# Side-chain replacements in a nanobody against A3DCH1

The target is UniProt protein A3DCH1, or a domain of it: NDLLYERTFDEGLCFPWHTCEDSGGKCDFAVVDVPGEPGNKAFRLTVIDKGQNKWSVQMRHRGITLEQGHTYTVRFTIWSDKSCRVYAKIGQMGEPYTEYWNNNWNPFNLTPGQKLTVEQNFTMNYPTDDTCEFTFHLGGELAAGTPYYVYLDDVSLYDP

The starting nanobody, numbered sequentially along its chain: QLQLVESGGGLVQPGGSLRLSCEASGFTFSDYSMYWYRQAPGKQRELVAFIQSSGSSTYADSVKGRFTISRDNAKNTVYLQMNSLRPEDTAIYYCAKDRASMWGTEEYWGKGTPVTVSS

Predicted structure:
């Protein structure tokens, strides 16, 4: 089972993927064709203003329940037209903001012209939690010179 | 003093229409994305519609083509126009906004406005 409702964007749909603008952050989004890949579409975030904080610009999928004792596979392909960083996490969407997966607290570095595909496992060792989100933080010190694009495709949160 | 005040809910027959409003105060409304959620009895709260500061929007499949989210930044108000209402749209509807914290953002909800669709 995959916990994400929208994973490929290939039908031109993105819901429930959406954005967050906070503390001066500004962005927009669209589902776009991937150049050179007929039939493939991606979620494109436009970072317009980085804002004050890492969380000031986000793209995220909510409505996730993580079950205690389950081991999940997280996978996504992400790229940008500028050198920037992205902090990806799966965790609580509210207080106390427990992070159940976050690439060991390390942002990913994106290099123009290079797609990054991430695949990692994690085990839910906390009590079952139905308040979870998969989110990518792109604001503040993570950002490159605005405006620029960040693309997300083939995103998955798999429970075998 | 952040406040989100929903209004416009009520009892309506199937096929009818309602327009929900959410008046915001205590923050710079034009800088933030806004949400409509709903919660039916015994169900989890679900995202219904989302609108960017720029006006770009997305919708749950169950309401696409029937509901329209819009905003008026001059009035600090977000709207949900609900057409072709069905009994399964019965819920308390909440508008929401993210609120920054040290480690991320959380949603801030109003008290909600109830919508009942029945004949």
């Amino acid at each position: 089972n995959d916990l994400l409702y929208e994973r490929t964007f290939d039908e031109g749909l993105c819901f429930p993927w959406h954005t967050c603008e906070d503390s001066g952050g500004k962005c927009d989004f669209a589902v776009v064709d991937v150049p050179g890949e007929p039939g493939n579409k991606a979620f494109r975030l436009t970072v317009i203003d980085k804002g004050q904080n890492k969380w000031s610009v986000q793209m995220r999928h909510r409505g996730i329940t993580l079950e205690q004792g389950h081991t999940y596979t997280v996978r996504f392909t992400i790229w940008s037209d500028k050198s920037c960083r992205v902090y990806a996490k799966i965790g609580q969407m509210g207080e106390p903001y427990t992070e159940y997966w976050n690439n060991n607290w390390n942002p990913f570095n994106l290099t123009p012209g290079q797609k990054l595909t991430v695949e990692q496992n994690f085990t839910m060792n906390y009590p079952t939690d139905d308040t979870c989100e998969f989110t990518f933080h792109l604001g503040g010190e993570l950002a490159a010179g605005t405006p620029y694009y960040v693309y997300l495709d083939d995103v998955s949160l798999y429970d075998p | 003093q952040l406040q989100l005040v929903e209004s416009g809910g009520g009892l309506v027959q199937p096929g009818g229409s309602l327009r929900l409003s959410c008046e915001a105060s205590g923050f710079t409304f034009s800088d933030y994305s806004m949400y409509w959620y709903r919660q039916a009895p015994g169900k989890q709260r679900e995202l219904v519609a989302f609108i960017q500061s720029s006006g770009s929007s997305t919708y749950a499949d169950s309401v696409k083509g029937r509901f329209t989210i819009s905003r008026d930044n001059a009035k600090n108000t977000v709207y949900l126009q609900m057409n072709s209402l069905r009994p399964e749209d019965t819920a308390i509807y909440y508008c929401a906004k993210d609120r920054a914290s040290m480690w991320g953002t959380e949603e801030y909800w109003g008290k909600g406005t109830p919508v009942t669709v029945s004949s």

Every structure and binding effect described here is computed, not measured.

1. Replacing A with T at position 100 and E with V at position 106 of the binder produces looser predicted binding than the starting design. Both positions lie in CDR3, the third binding loop. Neither design can be placed reliably on the target, so contacts offer no explanation. The starting design is kept.

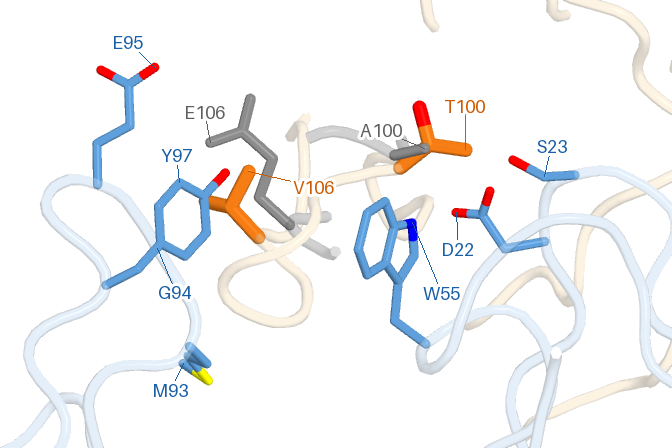
A to T at position 100 and E to V at position 106 near target D22, W55 and Y97, with old side chains gray, new ones orange and target residues blue. Dashes in these pictures mark polar contacts in a single prediction; a bond that most other predictions lack is treated as absent in the text.

2. The mutant with A to T at position 100 and G to F at position 104 shows reduced predicted binding. Both replacements add bulk to CDR3, and losing glycine restricts the backbone. The binding mode remains uncertain, and neither change can be blamed alone. Both are dropped.

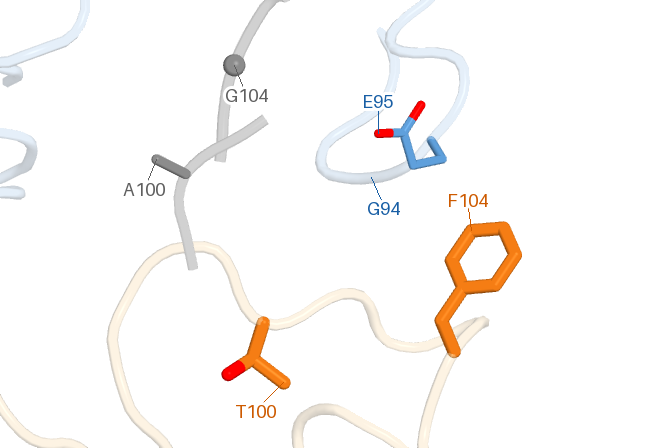
A to T at position 100 and G to F at position 104 near target G94 and E95, with the old binder overlaid on the new pose.

3. Judged against the starting design, W to M at position 103 with G to I at position 104 confers diminished predicted binding. CDR3 loses an aromatic ring and a flexible glycine together, but there is again no dependable complex to interpret. The starting design stays.

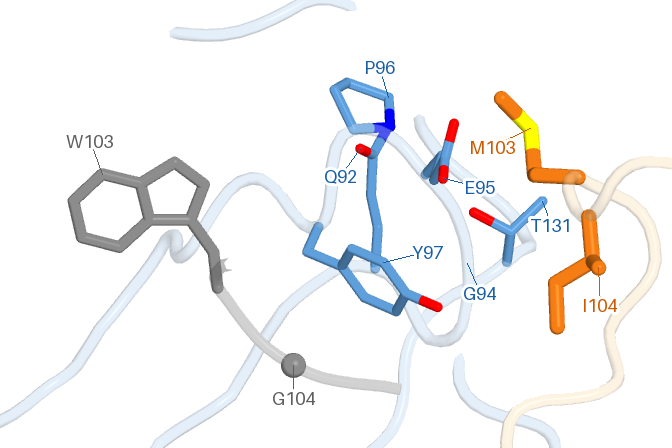
W to M at position 103 and G to I at position 104 near target E95, P96 and Y97, with the old binder overlaid on the new pose.

4. S to T at position 57 with A to S at position 100 produces far tighter predicted binding than the starting design. The nanobody now takes up a well-defined position. Its S100 hydrogen-bonds to target D22, while T57 in CDR2 only grazes target F29. Alanine has no hydroxyl to offer a carboxylate, so S100 is a plausible contributor, but no mutant separates the two replacements. Both are carried forward.

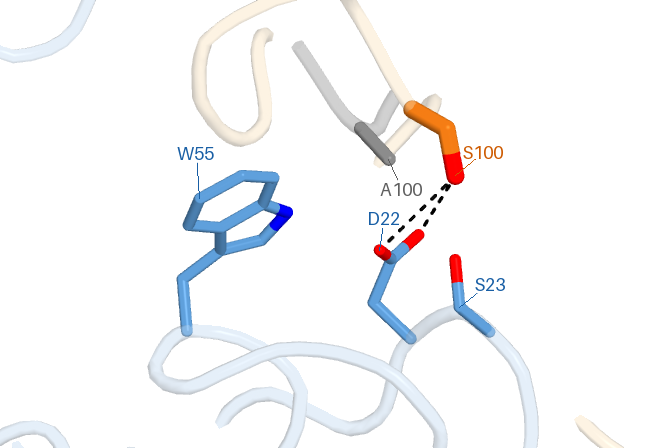
A to S at position 100, with target D22, S23 and W55.

5. The mutant with S to D at position 101 shows greatly reduced predicted binding relative to the best design so far. In CDR3, S101 hydrogen-bonds to target Y97 and rests against it. With aspartate, the complex is no longer well defined. A charged group that cannot donate a hydrogen bond may suit this spot poorly. Serine stays.

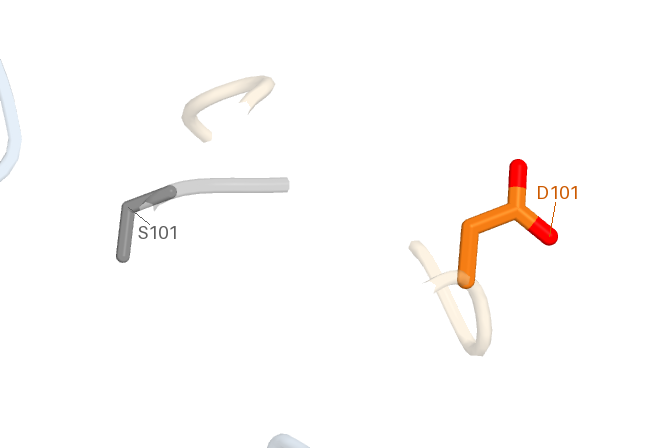
S to D at position 101, with the old binder overlaid on the new pose and no target residue near enough to draw.

6. Judged against the best design so far, Y to W at position 59 confers diminished predicted binding. Either ring at this CDR2 position only brushes target F15. Elsewhere, binder Q52 and T58 gain contact with target E21 and C14, respectively, while binder S33 loses its hydrogen bond to E21. The cost of the larger ring may therefore be indirect. Tyrosine is retained.

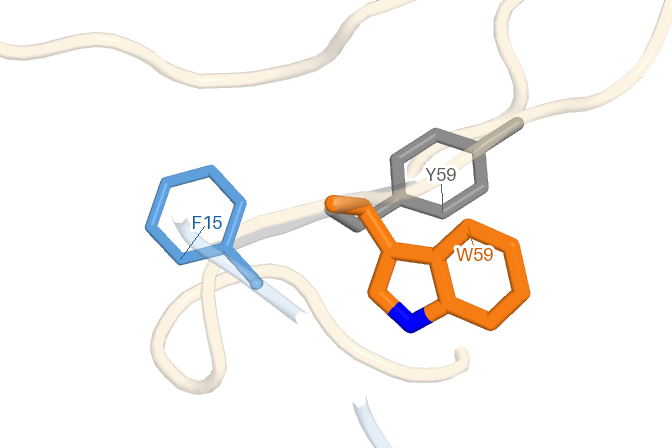
Y to W at position 59, with target F15.

7. S to V at position 101 produces far looser predicted binding than the best design so far. Valine cannot make serine's side-chain hydrogen bond to target Y97, and the nanobody's placement becomes uncertain. Since valine is uncharged, the missing hydroxyl is a likely cause shared with the aspartate mutant. The replacement is dropped.

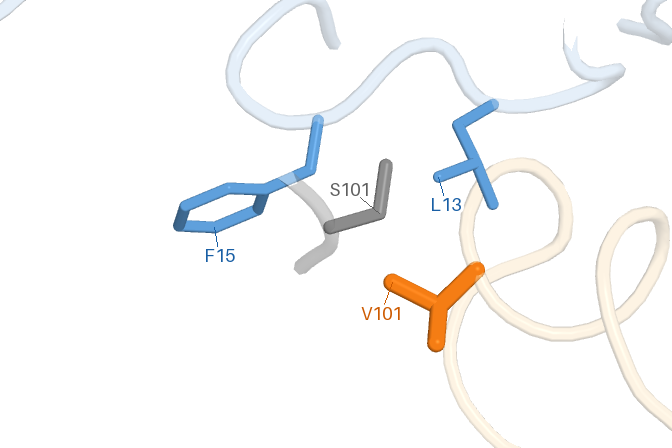
S to V at position 101 near target L13 and F15, with the old binder overlaid on the new pose.

8. The mutant with S to T at position 101 shows improved predicted binding. Threonine keeps the hydrogen bond to target Y97, though not the close packing, and binder T58 gains contact with target F15. Threonine is shaped much like valine, so the contrast between them points to the hydroxyl. Its advantage over serine is less clearly explained. T101 is carried forward.

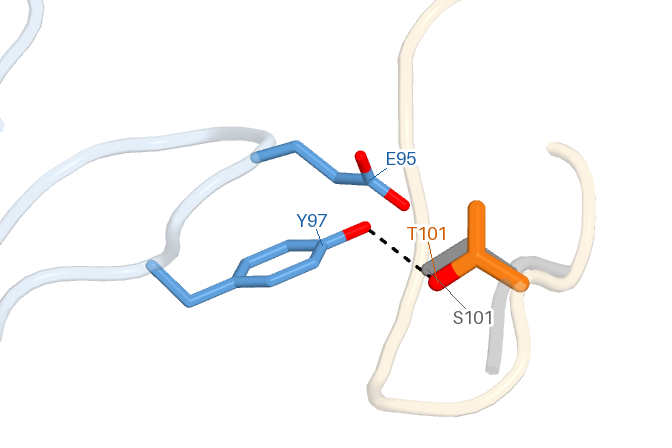
S to T at position 101, with target E95 and Y97.

9. Judged against the best design so far, S to E at position 54 confers diminished predicted binding. This CDR2 residue trades a hydrogen bond to target D28 for a salt bridge with target K26. Binder S30, Y35 and S53 gain hydrogen bonds, but Q52 loses its bond to target T19, and T58 loses both its packing against target F15 and its bond to that residue's backbone. The new charge pair apparently does not repay the rearrangement. S54 stays.

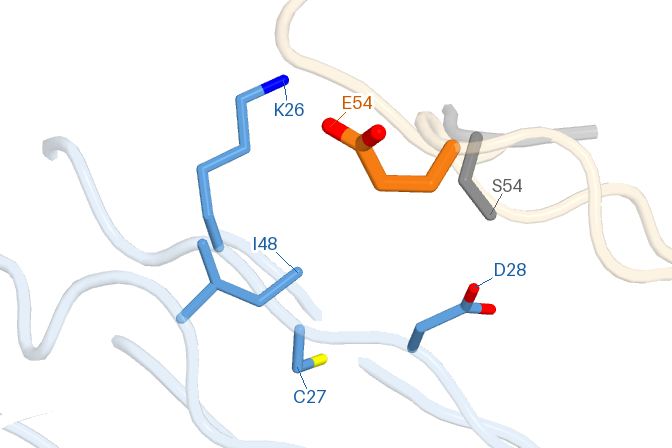
S to E at position 54, with target K26, C27, D28 and I48.

10. Q to M at position 52 probably produces looser predicted binding than the best design so far. In CDR2, glutamine hydrogen-bonds to target T19, E21 and the C27 backbone, and lies against F29. Methionine touches the same residues without those bonds, which may leave polar groups unsatisfied. The binder's S53 backbone gains a bond to E21, but T58 again loses its hold on target F15. Methionine is not kept.

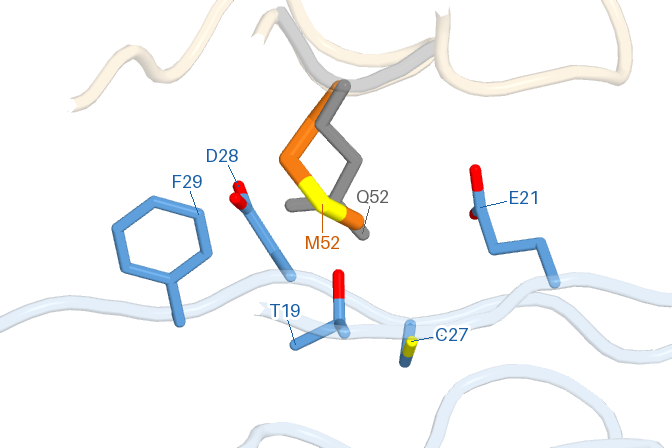
Q to M at position 52, with target T19, E21, C27 and F29.

11. The mutant with Q to S at position 52 shows greatly improved predicted binding. Serine gives up glutamine's contacts and hydrogen-bonds to target D28. Neighbouring S53 gains a backbone hydrogen bond to target E21 and a bond to target K26. Binder S54 now rests against D28 instead of bonding to it, and binder D31 loses its salt bridge with K26. A short polar side chain may let CDR2 settle better against these target strands. S52 is carried forward.

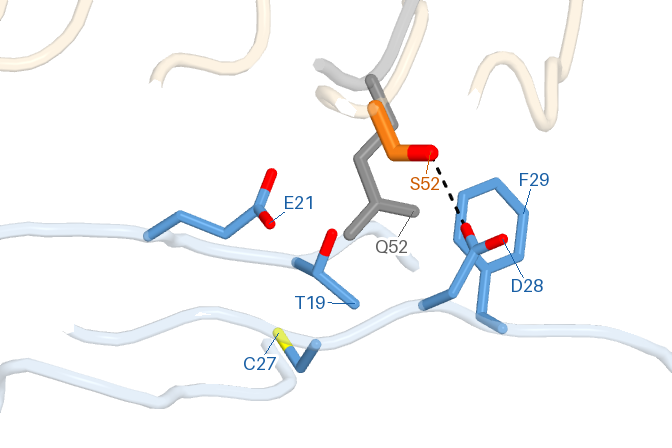
Q to S at position 52, with target T19, E21, D28 and F29.

12. Judged against the best design so far, Y to N at position 35 confers diminished predicted binding. In CDR1, tyrosine lies against target H18 and hydrogen-bonds to target R60. Asparagine hardly reaches H18 and loses the bond, which suggests that polarity is not enough without the ring's reach. Y35 stays.

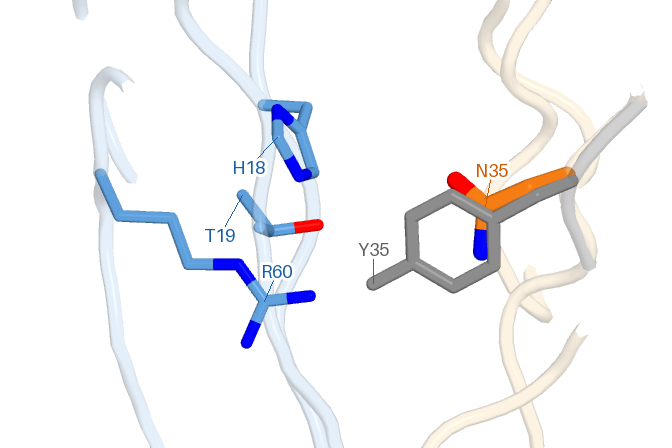
Y to N at position 35, with target H18, T19 and R60.

13. F to T at position 50 with T to E at position 101 produces far looser predicted binding than the best design so far. Beforehand, F50 in CDR2 covers target H18, T19 and F29, and T101 bonds to target Y97. The mutant has no reliable placement. Losing the hydroxyl at 101 fits the earlier results, so the separate cost of removing the ring is unknown. Both replacements are dropped.

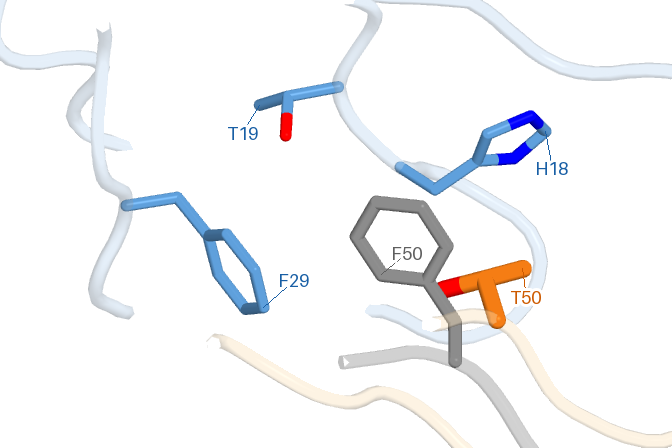
F to T at position 50, with target H18, T19 and F29.

14. The mutant with Y to D at position 59 shows essentially unchanged predicted binding. Aspartate, like tyrosine, only skims target F15, and binder T58 gains contact with target C14 to no evident benefit. This position seems not to need a ring. Without a gain, Y59 is retained.

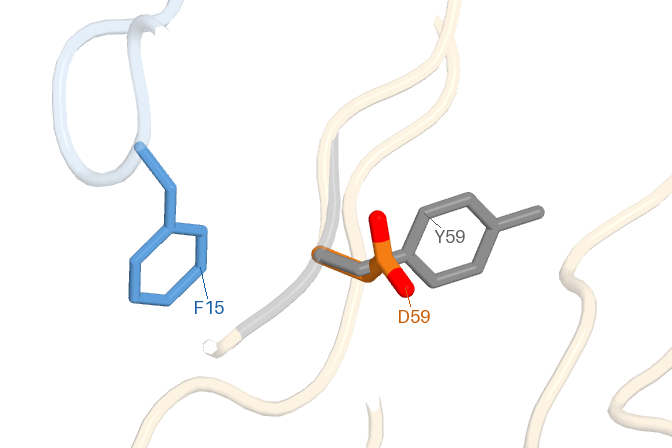
Y to D at position 59, with target F15.

The best design overall carries Q to S at position 52, S to T at position 57, A to S at position 100 and S to T at position 101. Its interface is confidently modelled, and it is predicted to bind far better than the starting design.

Its sequence: QLQLVESGGGLVQPGGSLRLSCEASGFTFSDYSMYWYRQAPGKQRELVAFISSSGSTTYADSVKGRFTISRDNAKNTVYLQMNSLRPEDTAIYYCAKDRSTMWGTEEYWGKGTPVTVSS

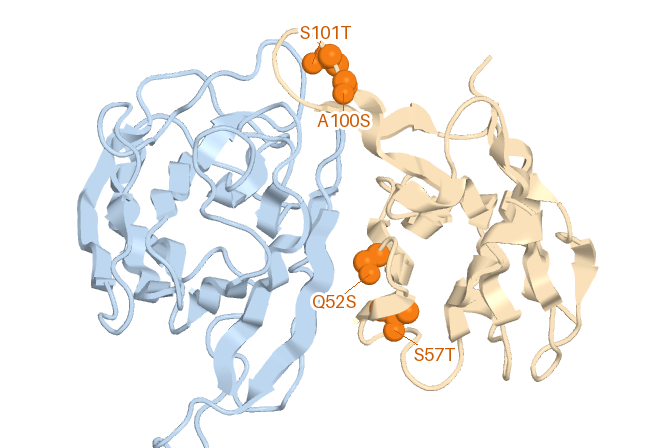
The whole final complex, with the target pale blue, the binder pale orange and the side chains that differ from the start as orange spheres.

Against this target, the predictions favor small hydroxyl-bearing side chains in the binding loops. Binder S52 meets target D28, S53 meets E21 and K26, S100 meets D22 and S23, and T101 meets Y97. The evidence is strongest at positions 52 and 101, where single replacements isolate the effect.

The modelled interface also sets aromatic binder residues against the target's strands, Y35 at H18 and R60, and F50 at H18, T19 and F29. Binder D98 and E107 form salt bridges with target R60 and R62, although no mutant tests them.

The predictions argue against removing the hydroxyl at 101, shortening Y35 to asparagine, and introducing glutamate at 54, tryptophan at 59 or, probably, methionine at 52. They favor keeping the aromatic contacts and surrounding them with short hydrogen-bonding side chains.